# Fitting an antibody to a plasmid maintenance system killer protein

How can an antibody grip a surface that mixes oily side chains with charges of both signs? It must cover the hydrophobic groups without leaving a buried charge unpaired. That is the problem posed by this site on a plasmid maintenance system killer protein from an unclassified Candidatus Hydrogenedentes bacterium.

Target sequence: MHVEFANKTLREFYEDWKKVRRKWGNVVARKYVERINIIKSVRDFEELQLLPGLGVHKLIGDRKGSWAMKLTGQHRLIFSIQQEQFEIVLVEEVSKHYDG

Starting antibody Fv: VH: DVQLQESGPSLVKPSQTLSLTCSVTGDTSDLDFWSWIRKFPGNRLEYMGFVDHGGGTFYNPSLKSRISITRDTSKNQYYLDLNSVTTEDTATYYCANIEDGYWGQGTLVTVSA VL: DIVLTQSPATLSVTPGNSVSLSCRASQSIGIFLHWYQQKSHESPRLLIKYASFTESGIPSRFSGSGSGTDFTLSINSVETEDFGMYFCQQVLRPPMTFGGGTKLEIK

Structure prediction before any mutation:
Amino acid sequence: MHVEFANKTLREFYEDWKKVRRKWGNVVARKYVERINIIKSVRDFEELQLLPGLGVHKLIGDRKGSWAMKLTGQHRLIFSIQQEQFEIVLVEEVSKHYDG
Amino acid sequence: DVQLQESGPSLVKPSQTLSLTCSVTGDTSDLDFWSWIRKFPGNRLEYMGFVDHGGGTFYNPSLKSRISITRDTSKNQYYLDLNSVTTEDTATYYCANIEDGYWGQGTLVTVSA
Amino acid sequence: DIVLTQSPATLSVTPGNSVSLSCRASQSIGIFLHWYQQKSHESPRLLIKYASFTESGIPSRFSGSGSGTDFTLSINSVETEDFGMYFCQQVLRPPMTFGGGTKLEIK
Repeated sequence: MHVEFANKTLREFYEDWKKVRRKWGNVVARKYVERINIIKSVRDFEELQLLPGLGVHKLIGDRKGSWAMKLTGQHRLIFSIQQEQFEIVLVEEVSKHYDG
Repeated sequence: DVQLQESGPSLVKPSQTLSLTCSVTGDTSDLDFWSWIRKFPGNRLEYMGFVDHGGGTFYNPSLKSRISITRDTSKNQYYLDLNSVTTEDTATYYCANIEDGYWGQGTLVTVSA
Repeated sequence: DIVLTQSPATLSVTPGNSVSLSCRASQSIGIFLHWYQQKSHESPRLLIKYASFTESGIPSRFSGSGSGTDFTLSINSVETEDFGMYFCQQVLRPPMTFGGGTKLEIK
């Protein structure tokens, strides 16, 4: 799938993850790159949702229209699907929260 | 570091239920999808199934509802039950977190009369 | 189920030489392939995830490549500690099946 970034900081973190490891730590920074590369390698959103370990789920409330996937137990990648017929992923945020 | 250890009987009679426990120690807050894998004589590996953080499960269709994978998050333990075993279920059983590469040492279970 | 075919079944090598191990999937699995090493009486050790991401603590002589149906594990300058079994696993679609393995042995 094609990937876009909501801002250039998110793009820069993907392109040079070593610059962001102080902000997110090594694990989150490495998983950020891995998740983006996974998104780029799948054919469509349905395939992405089937991958074990990613925890892809739709958000509700204030984040309605966005999706989350697991980076770690405590961190999530927040994204949306643009132009569903073309299935462009817009990377919006790396968020810290607890799934319960 | 995260460590996994399988425990349970090493010998089970045919038609009985094989029951194993995976005990997990260390910081598991970043981990999900706790899997069971078995290795048959002759080095063939079979993916058996998983349980996730929300209690969702996947079971290999080859096991035809003989399998149950459950968890106790308060004990940080994961359980495999395999019903109606035959000698073809003789294998080394592993619990694992596949994405982050944590595996138990494995436990050999022999099914024999 | 997705079938993974590993070749060769056995690979004999003199330490210091380089080798490549093959894994072919019965259908496209994108990059969703993991590589493991298993020595006698040990549990599998994750070497490479998602075709090419070398795990932390794995020596740099190990590398993975490929996508779709054709995957390669490369070991540059094999060391005596590298002998053992190597397995590939597809992680795209449950059940996450394994290949039959390649035995790496001393020539």

All structures and binding outcomes here are computational estimates, and none has been measured. Numbering is sequential along each chain. Antibody residues are marked heavy or light, and the rest are the target's.

The site's helices present hydrophobic I38 alongside charged K31, E34, R35 and E47, while its loops supply V42, L51, P52 and G73. Each design modifies the best design so far.

## Design 1

Problem: What does heavy L31I + light F32Y + light Y50V do?

Solution: The predicted effect is strongly negative. Light F32 originally covers I38, V42 and L51, light Y50 lies against I38, and heavy L31 only grazes K70. The mutant has no reliable pose, so disrupted packing around I38 is only a possible cause.

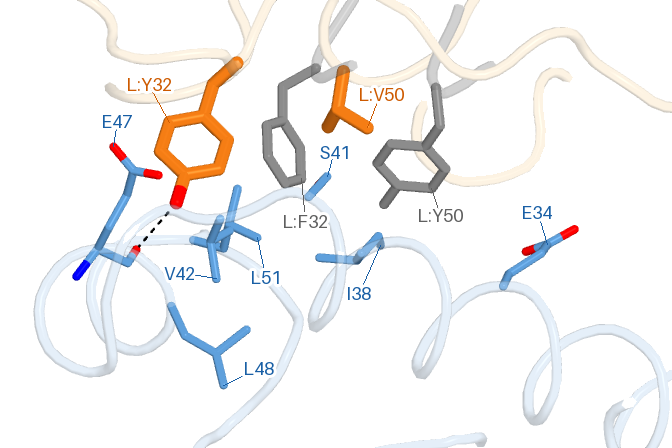
Light F32Y and light Y50V near I38, V42 and L51, with old side chains gray, new ones orange and target residues blue. In every panel, a dashed line is a polar contact in that particular model; only those that persist from model to model count as bonds in the text.

## Design 2

Problem: How does light F32Y + light Y50R + light P94N fare?

Solution: It is predicted to bind far worse, and no convincing pose emerges. Light P94 had no stable contact to lose. The other two mutations bring a hydroxyl and a charge to positions that touched I38, plausibly a poor match for hydrocarbon.

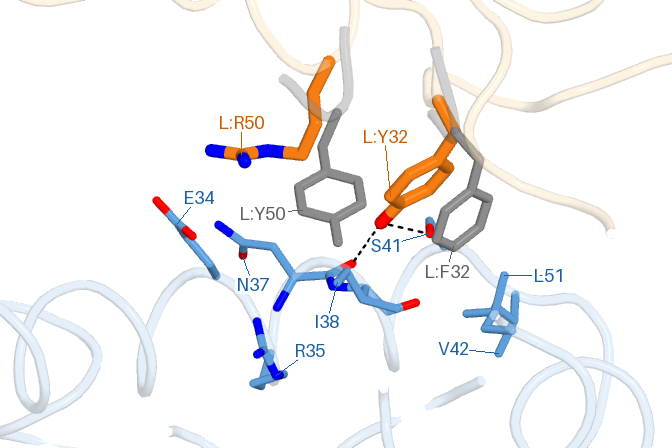
Light F32Y and light Y50R near E34, I38 and L51.

## Design 3

Problem: What about light F32L alone?

Solution: It is predicted to stabilize the complex and becomes the best design so far. In CDR-L1, leucine keeps I38 and L51 but gives up V42. Elsewhere, heavy D30 settles against G73 and light E55 moves away from like-charged E34, although heavy D32 loses its salt bridge to K70. A smaller hydrophobic side chain may let the surfaces seat more comfortably.

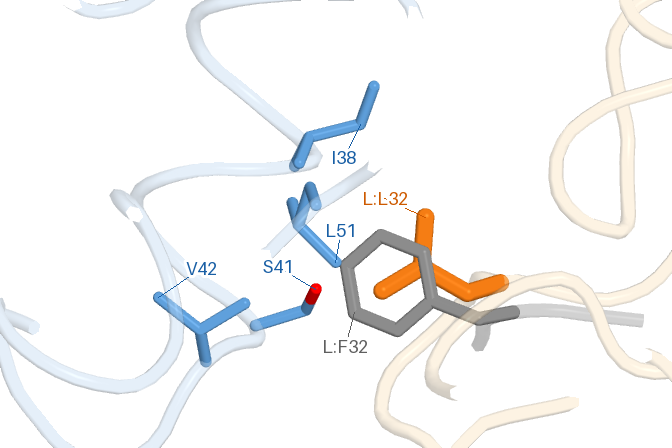
Light F32L beside I38, V42 and L51.

## Design 4

Problem: What follows from heavy I98D + heavy E99D + light L32F?

Solution: The combination is predicted to be severely damaging, leaving no trustworthy pose. It adds a charge at heavy 98, which had no steady target contact, shortens the acid paired with R35, and restores the ring over I38 and L51. Their effects cannot be separated.

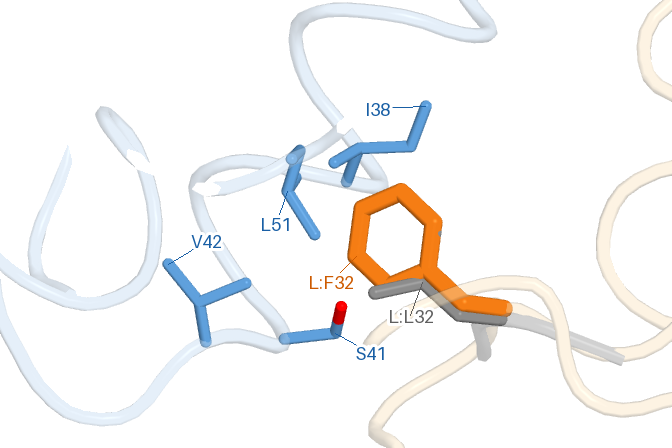
Light L32F near I38 and L51, with the variant overlaid on the earlier pose.

## Design 5

Problem: What happens in CDR-L2 with light Y50F + light F53I?

Solution: The design is inferior by the score. The pose shifts, and light F50 contacts E34 and N37, where tyrosine contacted E34 and I38. Light I53 merely brushes N37, whereas phenylalanine rested on V33 and E34. Thinner coverage of the helix may outweigh the regained K70 salt bridge.

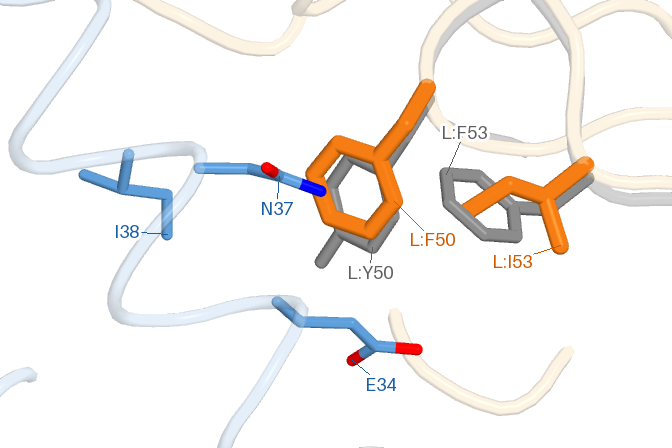
Light Y50F and light F53I near E34, N37 and I38, with the old binder overlaid on the new pose.

## Design 6

Problem: How does one added hydroxyl, light F53Y, affect the complex?

Solution: It is predicted to destabilize it. The ring keeps E34 but loses V33, and two salt bridges disappear: heavy D100 with K31, and light K49 with E34. The hydroxyl may nudge the ring off its hydrophobic partner and disturb nearby charge pairs.

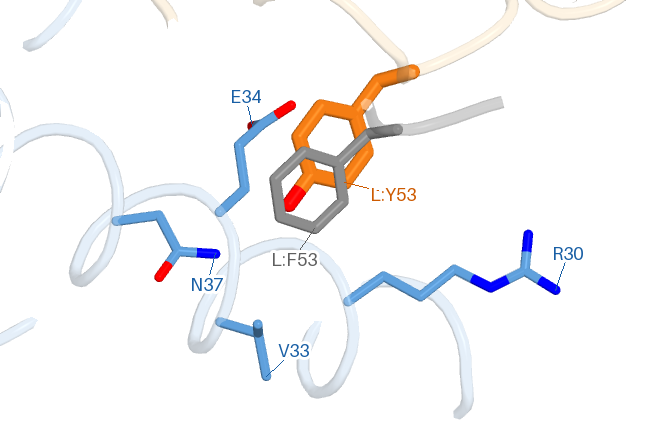
Light F53Y beside V33 and E34.

## Design 7

Problem: What comes of heavy G54R + light F53Y?

Solution: This pair is predicted to bind worse. Heavy 54 makes no lasting target contact as either residue, and the tyrosine again misses V33. Heavy D30 also lets go of G73, and light L32 of L51.

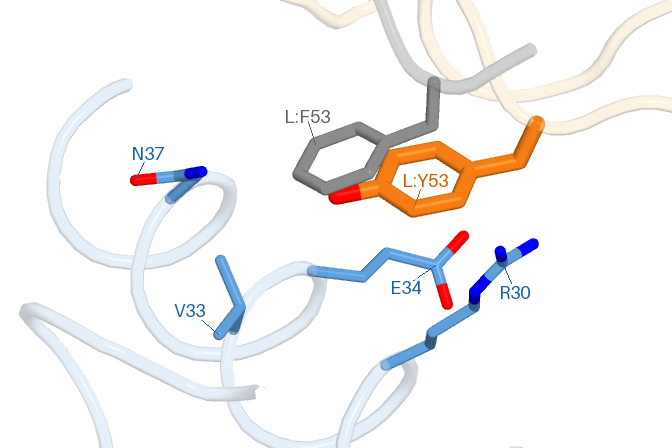
Light F53Y near V33, E34 and N37.

## Design 8

Problem: What is the effect of heavy D30N + light L32F?

Solution: The predicted effect is negative. In CDR-H1, asparagine still lies against T72 and G73 but lacks aspartate's hydrogen bonds to K70 and the G73 backbone. Light F32 regains V42, while light E55 again approaches E34. Either mutation could contribute, and design 3 already favored leucine.

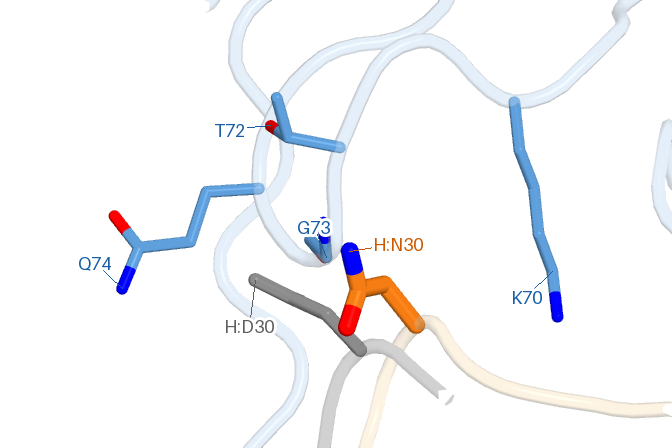
Heavy D30N beside K70, T72 and G73.

## Design 9

Problem: What does shortening a CDR-H3 acid, heavy E99D, do?

Solution: It is inferior by the score. Aspartate keeps the R35 salt bridge and even escapes the like charge of E34, so its own contacts do not explain the result. The cost may lie elsewhere, as light I31 loses S41 and light E55 nears E34.

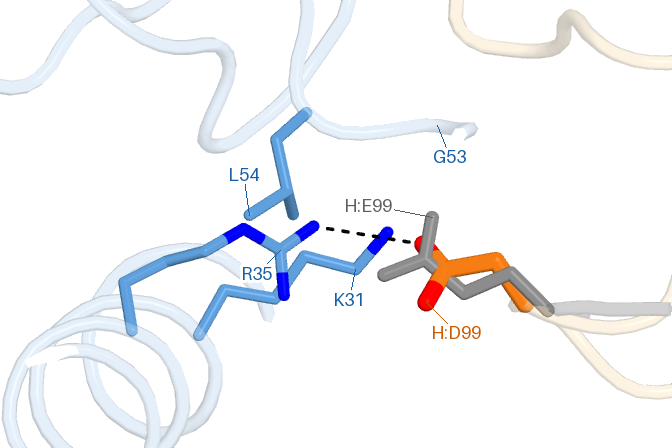
Heavy E99D near K31 and R35.

## Design 10

Problem: How does light G30Y + light T54L perform?

Solution: The pair is predicted to be advantageous, and both mutations carry forward. Light G30 scarcely reached S41, whereas tyrosine spreads across S41, V42, R43 and E47. Light 54 keeps its backbone hydrogen bond to R30. Although light L92 loses E47 and light M96 loses P52, the ring's broad contact is a likely source of the gain; it is not tested alone.

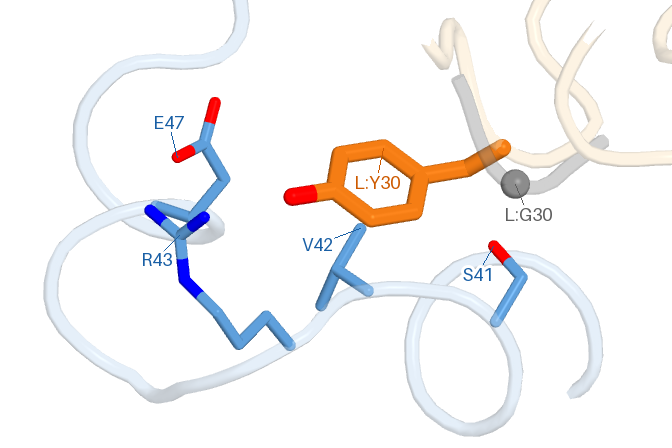
Light G30Y beside S41, V42, R43 and E47.

## Design 11

Problem: What results from light L32I + light L54Q?

Solution: The design is predicted to bind worse. Isoleucine holds I38 but loses L51, and light Y30 slips off R43. Glutamine preserves the backbone bond to R30. Suspicion therefore falls on light 32, where branching closer to the backbone may spoil the fit.

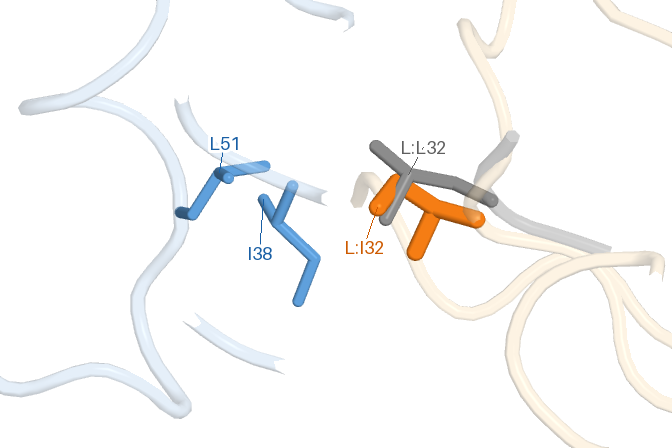
Light L32I near I38 and L51.

## Design 12

Problem: What about light L32T + light Y50G?

Solution: These mutations are predicted to destabilize the complex greatly, and no dependable pose remains. Both original side chains touched I38. A small polar threonine and a glycine probably leave it poorly covered.

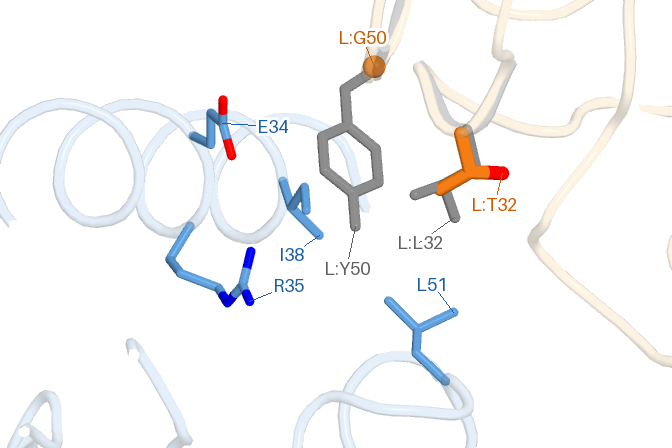
Light Y50G and light L32T near E34, I38 and L51, with the variant overlaid on the earlier pose.

## Design 13

Problem: How does light Y50F + light E55T + light L92G compare?

Solution: It is far inferior by the score. The mutations remove a hydroxyl from the ring on E34 and I38, an acid near E34, and a leucine skimming L51 and P52. Losing that acid should ease repulsion, but without a credible pose the cause remains unclear.

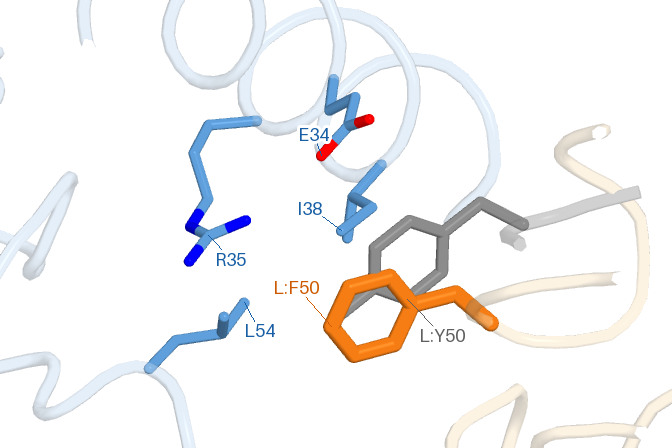
Light Y50F near E34, R35 and I38.

## Design 14

Problem: What does heavy H53F + heavy G56N + light M96L do?

Solution: The predicted effect is positive, and all three join the best design so far. Neither heavy position steadily touches the target, before or after. In CDR-L3, leucine just reaches P52, which methionine did not consistently do, and light P94 now rests against it. Closer packing there may help, but no single mutation can take the credit.

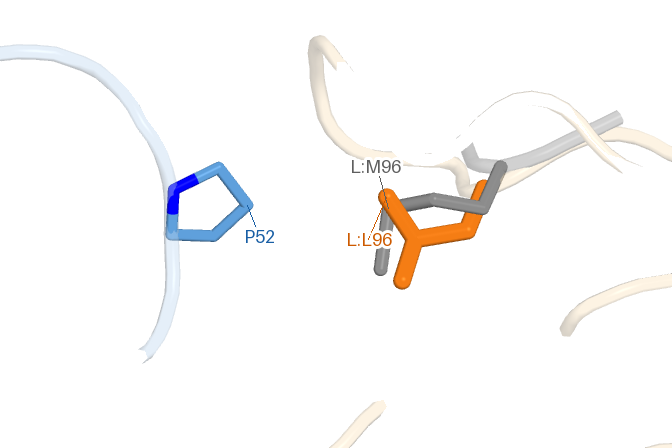
Light M96L near P52.

## Design 15

Problem: What happens with light Y30K + light Y50G?

Solution: The pair is predicted to bind much worse, with no reliable pose. Light Y30 covered S41, V42 and R43 and hydrogen-bonded to E47, while light Y50 covered E34 and I38. Lysine could in principle pair with E47, but losing both rings probably removes too much packing.

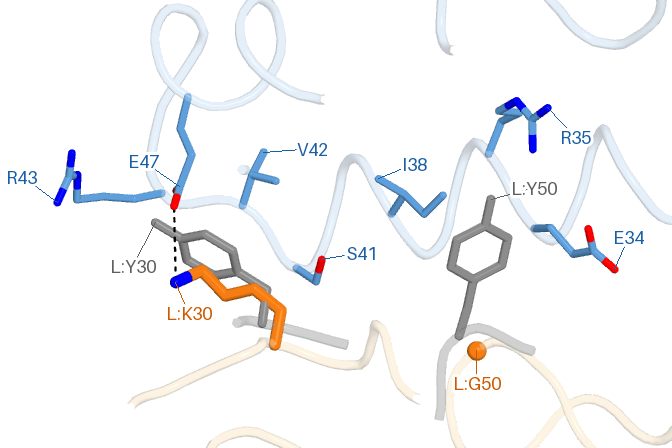
Light Y30K and light Y50G near E34, I38, V42 and E47.

## What this target wants

Design 14 is the overall best and is predicted to bind far better than the start. It carries heavy H53F + G56N and light G30Y + F32L + T54L + M96L.

Final sequence: VH: DVQLQESGPSLVKPSQTLSLTCSVTGDTSDLDFWSWIRKFPGNRLEYMGFVDFGGNTFYNPSLKSRISITRDTSKNQYYLDLNSVTTEDTATYYCANIEDGYWGQGTLVTVSA VL: DIVLTQSPATLSVTPGNSVSLSCRASQSIYILLHWYQQKSHESPRLLIKYASFLESGIPSRFSGSGSGTDFTLSINSVETEDFGMYFCQQVLRPPLTFGGGTKLEIK

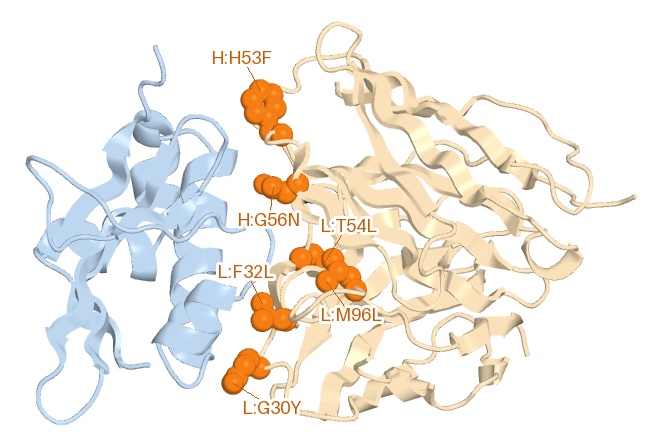
The final complex, with the target pale blue, the binder pale orange and side chains differing from the start as orange spheres.

The predictions favor a hydrophobic center: leucine at light 32 against I38 and L51, flanked by tyrosine at light 30 over S41 to R43 and E47, tyrosine at light 50 over E34 and I38, and phenylalanine at light 53 reaching V33. Heavy F33 and light P94 cover P52.

Around this center, the favored model pairs heavy E99 with R35, heavy D100 with K31, heavy D32 with K70, light K49 with E34 and light R93 with E47. Heavy D30 hydrogen-bonds to the G73 backbone.

The predictions argue against phenylalanine at light 32, a hydroxyl on the light 53 ring, and a shorter acid at heavy 99. Other replacements for light L32, and every replacement for light Y50, also score poorly, though only ever in combination with further mutations.